# Minibinder replacements against an SRPBCC domain-containing protein

A proline in a surface loop marked the site on this target, an SRPBCC domain-containing protein from Eubacteriales. The starting design, a helical minibinder of 93 residues, gathered several side chains around its ring.

Target sequence: MAYAEKTVFIERQVTEVFQFVLDGENNKLWRPTVKDIKRMEDKPVGVGTVFIQGMNGPNGMRINADYEIIECDMDKKIVFKVLNGPSLPIGTFSFETQDKGTKVTFSMNEASVIDPARDHHLQKVVDALTGLKEYLESRE

Starting binder: GITVDEFKKKVGVDKLEKKLEKLKDKLGKSYEQLKFLFNMAKDFLETLKEKGEPPTKEEQKKLRNIFKYIKQYLKGDKDAKKKLYKAYNNFMN

Predicted structure:
Amino acid sequence: MAYAEKTVFIERQVTEVFQFVLDGENNKLWRPTVKDIKRMEDKPVGVGTVFIQGMNGPNGMRINADYEIIECDMDKKIVFKVLNGPSLPIGTFSFETQDKGTKVTFSMNEASVIDPARDHHLQKVVDALTGLKEYLESRE
Amino acid sequence: GITVDEFKKKVGVDKLEKKLEKLKDKLGKSYEQLKFLFNMAKDFLETLKEKGEPPTKEEQKKLRNIFKYIKQYLKGDKDAKKKLYKAYNNFMN
Repeated sequence: MAYAEKTVFIERQVTEVFQFVLDGENNKLWRPTVKDIKRMEDKPVGVGTVFIQGMNGPNGMRINADYEIIECDMDKKIVFKVLNGPSLPIGTFSFETQDKGTKVTFSMNEASVIDPARDHHLQKVVDALTGLKEYLESRE
Repeated sequence: GITVDEFKKKVGVDKLEKKLEKLKDKLGKSYEQLKFLFNMAKDFLETLKEKGEPPTKEEQKKLRNIFKYIKQYLKGDKDAKKKLYKAYNNFMN
């Protein structure tokens, strides 16, 4: 199983951080590899919500990386399932109020993959969490 | 350089697509993963064709690996899936 995680502390209230991450259309604001993203249905985001997401690929090609929210524990946890690709990873965001901010952990795992080289790729994915911290802390 | 159409013919992209569809039911859940990789490589070639660009030597190498490992997987090579993941990562690099 390939696995990676990253933890950051964000000097913002947990509800703000959680709601920003829950709205997947925000991914293009903090994940540099996201080319475009849109919620499939115009409904409140929750379990079952699918985001149609495109990643930047070689020579400007759009690579589908759609995902579905499969768990949503308000202000505590979001779990999503990637719907496209060879490995279909599961991603988890965990949120915890700490002092005057929020501790966020982002993890990715690929249960069907047993190649340790994938851990390095997944680490690059979760390392984008630093961009979330920078984005949220730079706005009002 | 080789054109997109010449590259597709040399690799046998159309023949591989037909074989993949023929084996859809046998492949089960693996079909979706293989079809994703196949379509990604094919769509990349179509993007180059639309831009009027031939594939570079590096692009040809990466694409050949993806198509080759799909072919190997369809022939029952038990190690082909690991090679496909590596080829996918190299393509996405």

The binder's helix 3 ran from that proline, P86, past M61 and I63 to P58 and N59, while helix 5 also reached V113 and R118. Names like these denote target residues unless marked as the binder's, and "position" always refers to the binder. All structures and changes in binding described here were predicted, and none was measured. Each mutant was made from, and compared with, the best design up to that point, called the reference.

## 1. Positions 44 and 51

The first mutant combined F to V at position 44 with K to S at position 51. The phenylalanine had rested on P58, N59 and M61, and the lysine had hydrogen-bonded to N59, including its backbone. The mutant ranked far lower, and the starting design remained the reference. No reliable pose emerged, perhaps because both shorter side chains fell short of the target.

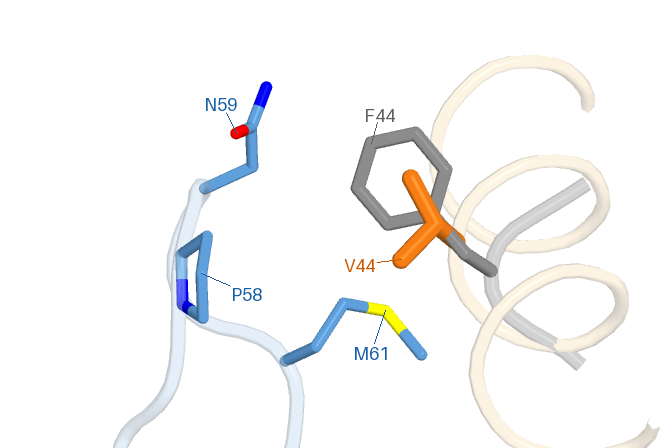
F to V at position 44 beside P58, N59 and M61, with the old side chain gray, the new one orange and target residues blue. Each close-up shows one of several predicted models, with close polar atoms joined by dashes; the text goes by what most predictions agree on, which may be fewer bonds.

## 2. Positions 33, 89 and 91

The replacements were Q to E at position 33, N to K at position 89 and F to L at position 91. The old residues had, respectively, touched P86 and bonded to its backbone, hydrogen-bonded to R118, and lain against P58. Binding was predicted to be much worse, and the mutant was dropped. Its placement was uncertain, although lysine facing an arginine was one plausible liability.

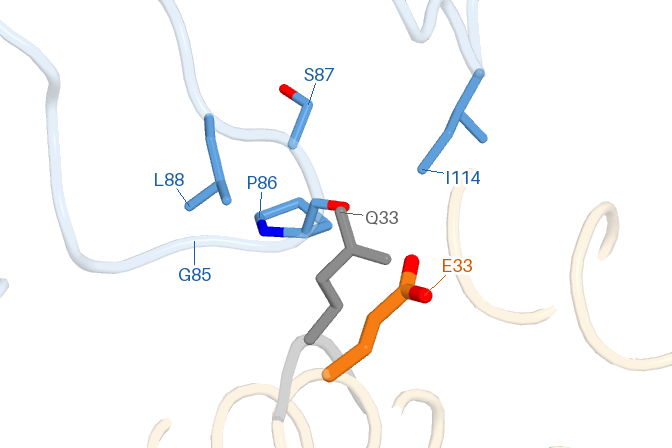
Q to E at position 33, with G85, P86, S87, L88 and I114.

## 3. Positions 47, 48 and 85

This mutant carried T to V at position 47, L to N at position 48 and Y to F at position 85. Threonine had only grazed M61, and leucine N59. Tyrosine had contacted P86, S87 and V113 and hydrogen-bonded to the P86 backbone.

The mutant ranked higher and became the reference. Valine settled against N59 and M61, asparagine hydrogen-bonded to N59, and phenylalanine retained only P86. The backbone at position 44 gained a bond to N59, while positions 51 and 53 each lost one, and position 40 left I63. A closer fit around N59 may have outweighed the losses, but no replacement was tested alone.

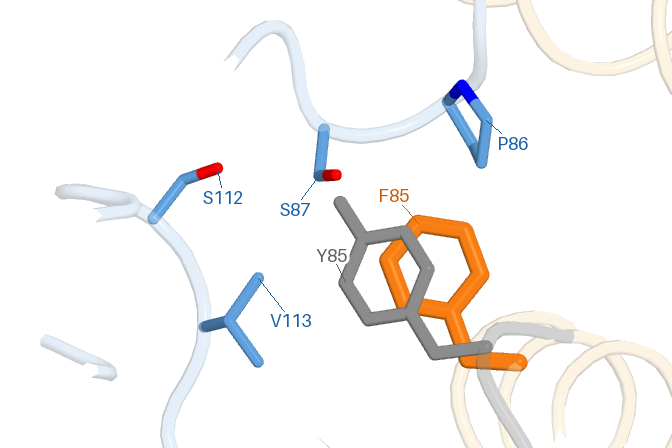
Y to F at position 85, with P86, S87, S112 and V113.

## 4. Positions 44 and 85

F to Y at position 44 and F to Y at position 85 added hydroxyls to the rings lying on P58, N59 and M61 and on P86, respectively. The pair was predicted to impair binding and was not kept. Both rings held their contacts, and position 85 regained its bond to the P86 backbone. However, position 47 lost M61, and position 51 shifted its bond from the N59 backbone to the side chain, suggesting a disturbed fit there.

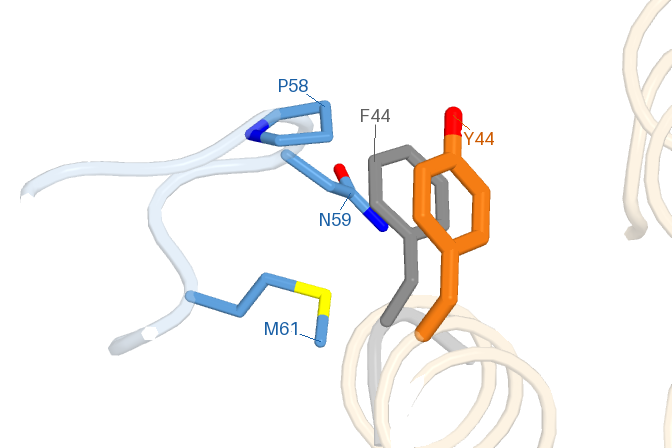
F to Y at position 44, with P58, N59 and M61.

## 5. Positions 33 and 36

Q to W at position 33 came with F to Q at position 36. The original glutamine had bonded to and touched P86, and the phenylalanine had covered N84, G85 and P86. This mutant was expected to be a weaker binder, so the reference stood. Tryptophan merely brushed the loop, and position 40 lost M61. The new glutamine touched N84 and bonded to the G85 backbone, probably a poor exchange for covering the proline.

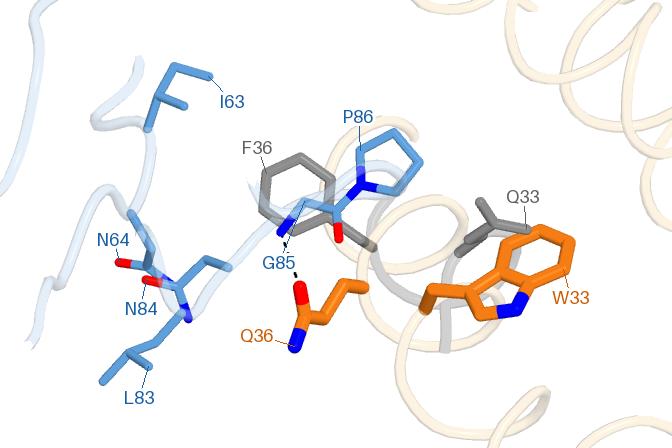
F to Q at position 36 and Q to W at position 33, with I63, N64 and L83 through P86.

## 6. Positions 47, 85 and 88

The replacements were V to G at position 47, which had touched N59 and M61, and F to Y at position 85 and Y to R at position 88, both of which had leaned on P86. The combination was predicted to be very damaging and was discarded. It gave no dependable pose. Removing a side chain, loosening a helix with glycine and putting a charge beside the proline could all have contributed.

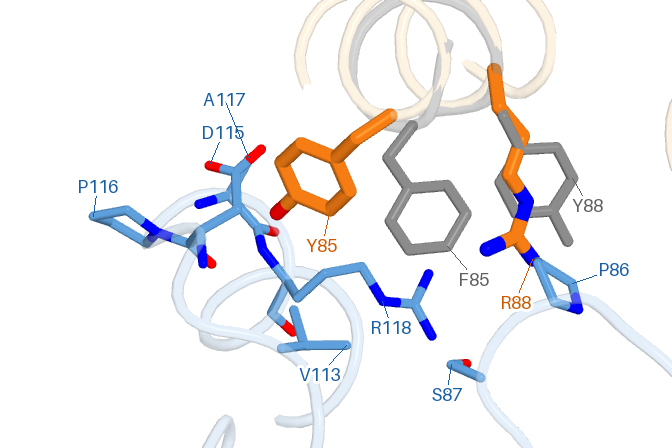
F to Y at position 85 and Y to R at position 88, overlaid on the reference pose, with P86, S87, V113 and D115 through R118.

## 7. Positions 89 and 93

N to K at position 89 replaced the hydrogen-bond partner of R118, and N to V at position 93 changed the terminal residue, which had no lasting contact. The mutant ranked far below the reference and was set aside. Lysine lay against A117 without the bond to R118, and valine found no stable partner. The lost bond and repulsion from the arginine were likely causes, consistent with mutant 2.

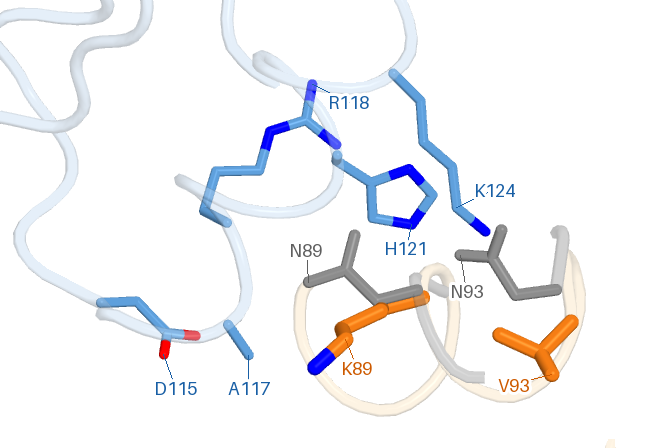
N to K at position 89 and N to V at position 93, with D115, A117, R118, H121 and K124.

## 8. Positions 48 and 86

This mutant paired N to D at position 48, which had bonded to N59, with K to E at position 86, which had skimmed D115. It was predicted to bind worse and was not retained. Aspartate kept the bond, but glutamate sat close to D115, where like charges probably repelled. Position 85 gained V113, while position 47 lost M61 and position 51 again traded the N59 backbone for its side chain.

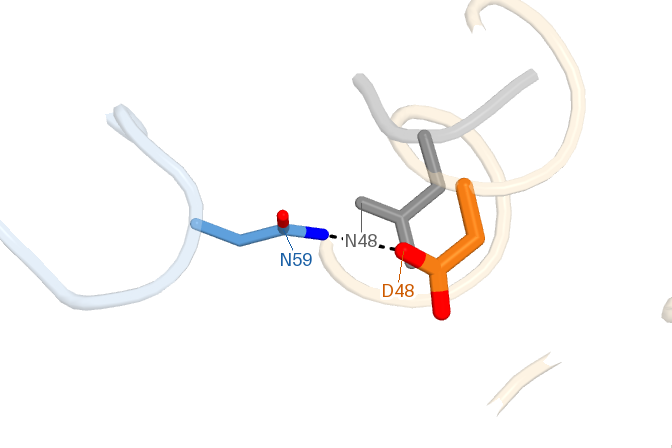
N to D at position 48, with N59.

## 9. Positions 44, 47 and 93

F to Q at position 44 and V to A at position 47 altered the residues covering N59 and M61, the former also covering P58. N to Y at position 93 changed a residue with no regular partner. The mutant was expected to be a far weaker binder, and the reference stayed. It could not be placed with confidence, plausibly because too much nonpolar surface had gone from helix 3.

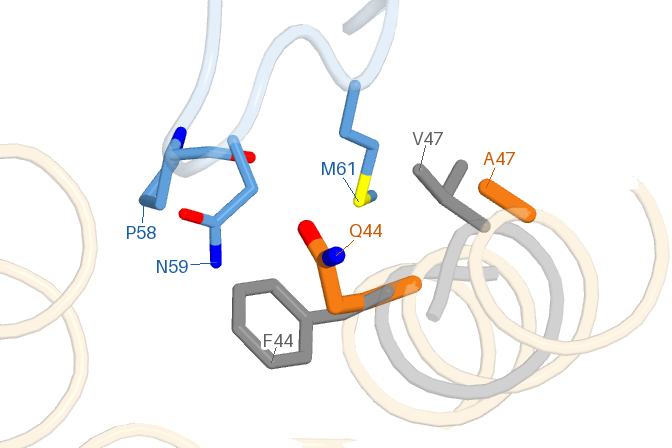
F to Q at position 44 and V to A at position 47, with P58, N59 and M61.

## 10. Positions 33 and 40

The replacements were Q to K at position 33, which had touched P86 and bonded to its backbone, and M to V at position 40, which had touched M61. Together they were predicted to improve binding, and both entered the reference. Lysine lay along P86 without the bond, valine reached both M61 and I63, and position 85 gained S87. The compact valine may have fitted this nonpolar patch better, though its effect was not isolated.

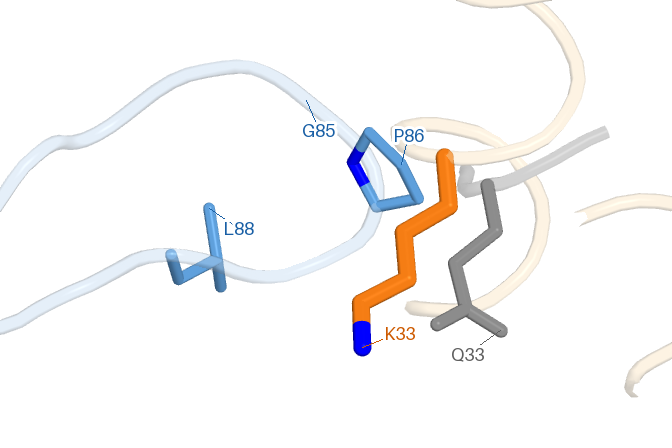
Q to K at position 33, with G85, P86 and L88.

## 11. Positions 86 and 93

K to H at position 86 was combined with N to F at position 93. The lysine had no persistent contact in this reference, and the asparagine hardly reached A117. The mutant ranked higher and took over as the reference. Histidine both touched and hydrogen-bonded to D115, while phenylalanine rested on H121. Position 85 exchanged S87 for V113, and position 40 lost M61. Giving partners to two largely idle positions probably accounted for the gain.

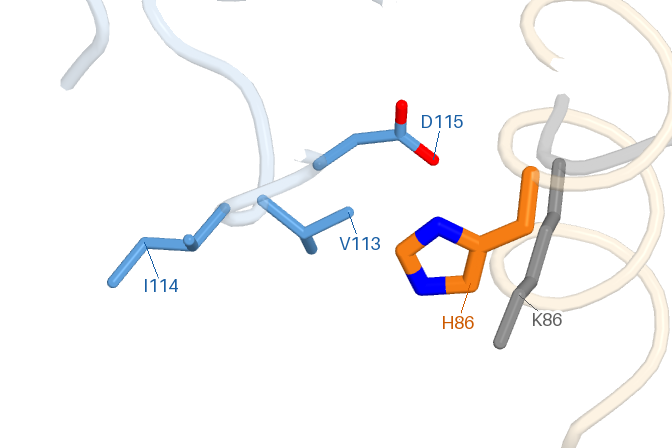
K to H at position 86, with V113, I114 and D115.

## 12. Positions 85 and 91

F to L at position 85 removed a ring that now contacted P86, S112, V113, D115 and R118, and F to E at position 91 removed one lying on P58. Binding was predicted to be far worse, and neither was kept. No convincing pose was found. Leucine may have underfilled its space, and a carboxylate would be a poor partner for proline.

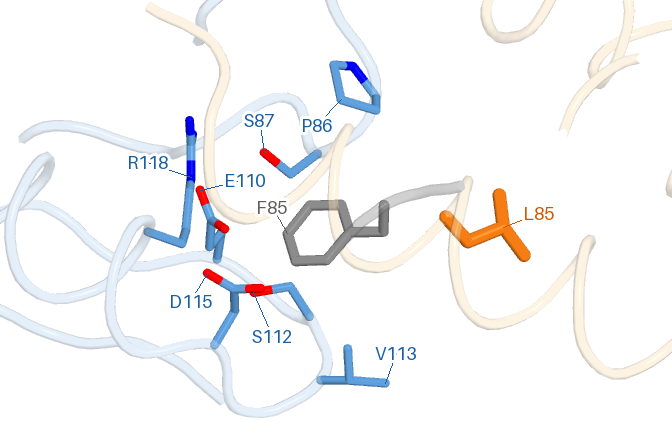
F to L at position 85, overlaid on the reference pose, with P86, S87, E110, S112, V113, D115 and R118.

## 13. Positions 37, 43 and 51

This mutant had L to Y at position 37, D to L at position 43 and K to N at position 51. The old residues had touched P86, grazed M61 and bonded to the N59 backbone, respectively. It ranked much lower, leaving the reference unchanged. Tyrosine kept P86 and leucine engaged M61, but asparagine made no lasting contact. Positions 36, 40 and 44 lost N84, I63 and the bond to N59, respectively, suggesting that helix 3 sat less snugly.

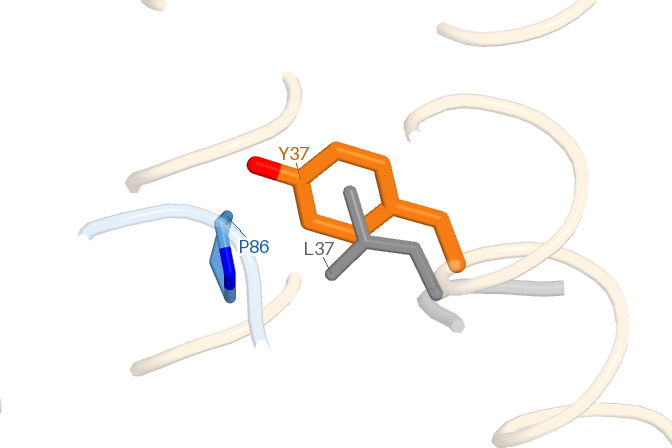
L to Y at position 37, with P86.

## 14. Positions 33 and 39

K to E at position 33 replaced a lysine that, in the current reference, touched P86 and bonded to its backbone. N to Q at position 39 changed a residue just within reach of M61. The pair was predicted to be damaging and was dropped. Glutamate still touched P86, glutamine had no steady partner, and position 40 regained M61. The bond was gone, probably because glutamate cannot donate to a backbone carbonyl.

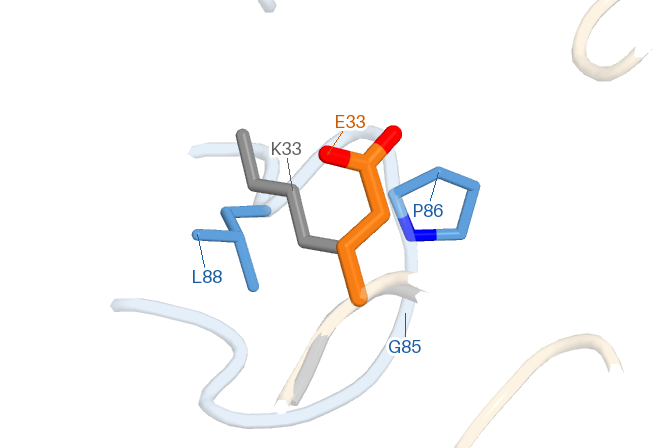
K to E at position 33, with G85, P86 and L88.

## 15. Positions 36, 40 and 91

The replacements were F to P at position 36, V to I at position 40 and F to N at position 91. These had covered I63 and N84 through P86, I63 alone, and P58, respectively. The mutant was predicted to bind much worse and was not adopted. Its pose was unresolved, but two rings were gone, and proline may have distorted helix 3.

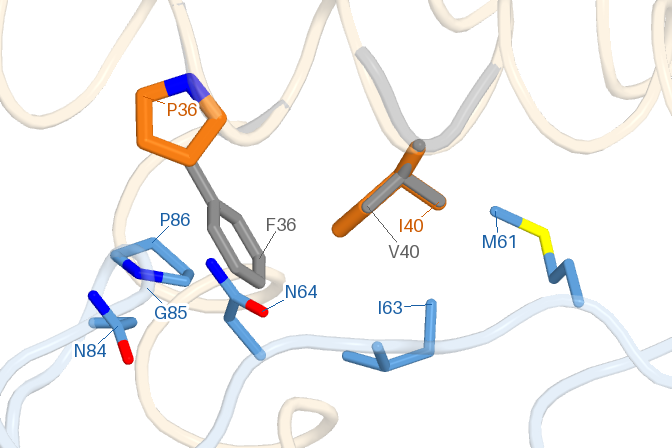
F to P at position 36 and V to I at position 40, overlaid on the reference pose, with M61, I63, N64, N84, G85 and P86.

## 16. Positions 37, 40 and 93

L to F at position 37, V to S at position 40 and F to Y at position 93 changed residues resting on P86, I63 and H121, respectively. The mutant ranked lower, and the reference was kept. Phenylalanine held P86, and tyrosine held H121 while adding a backbone hydrogen bond with K124. Positions 89 and 92 also gained contacts. Serine, however, lost I63, position 33 lost P86 and position 36 lost N84, which apparently mattered more.

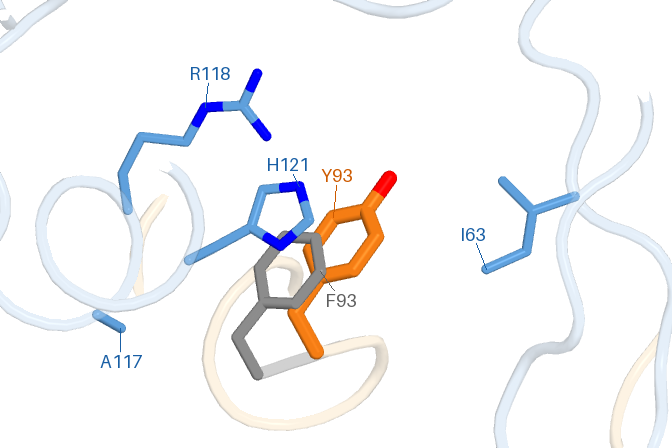
F to Y at position 93, with I63, A117, R118 and H121.

## 17. Positions 43 and 85

D to S at position 43, which had brushed M61, came with F to N at position 85, whose ring spanned P86, S112, V113, D115 and R118. The mutant was expected to be a much weaker binder and was discarded. Serine still brushed M61, but asparagine scarcely reached P86. The pose shifted, position 33 lost its bond to P86, and position 86 no longer lay against D115. Loss of the ring seemed the likelier cause.

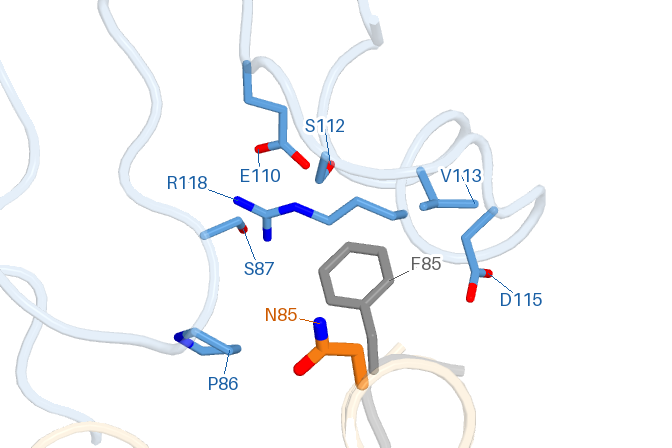
F to N at position 85, with P86, S87, E110, S112, V113, D115 and R118.

## The final design and what the target wants

The best design was mutant 11, which also carried the replacements of mutants 3 and 10. It ranked far higher than the starting design, and its interface was predicted with confidence.

Final binder: GITVDEFKKKVGVDKLEKKLEKLKDKLGKSYEKLKFLFNVAKDFLEVNKEKGEPPTKEEQKKLRNIFKYIKQYLKGDKDAKKKLFHAYNNFMF

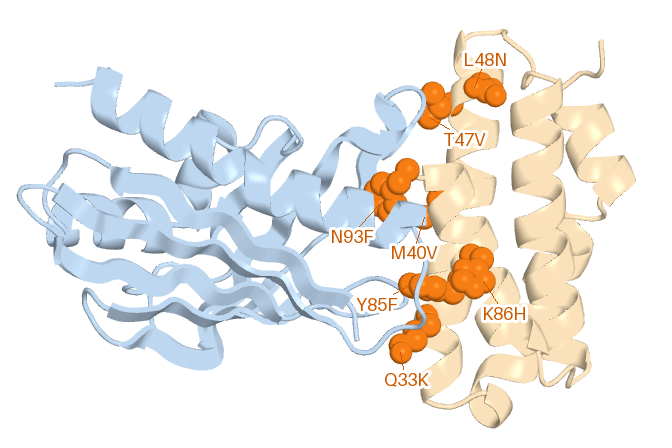
The final complex, with the target pale blue, the binder pale orange and side chains that differ from the start as orange spheres.

The predictions favored nonpolar cover over both target prolines. The binder's F36, L37, F85 and Y88 surrounded P86, and its F44, F91 and M92 covered P58. Compact valines at positions 40 and 47 suited I63 and M61, and phenylalanine at position 93 suited H121.

At the edges, the predictions favored hydrogen-bonding side chains: lysine at position 33 for the P86 backbone, asparagine at position 48 and long-reaching lysine at position 51 for N59, and histidine at position 86 for D115. Neutral asparagine was retained at position 89, beside R118.

They disfavored giving up the rings at positions 36, 44, 85 and 91, shrinking position 47 or 51, and placing glutamate at position 33 or 86 or lysine at position 89. Extra hydrogen bonds did not appear to make up for lost packing. Every mutant combined replacements, so these preferences for individual positions remained inferences.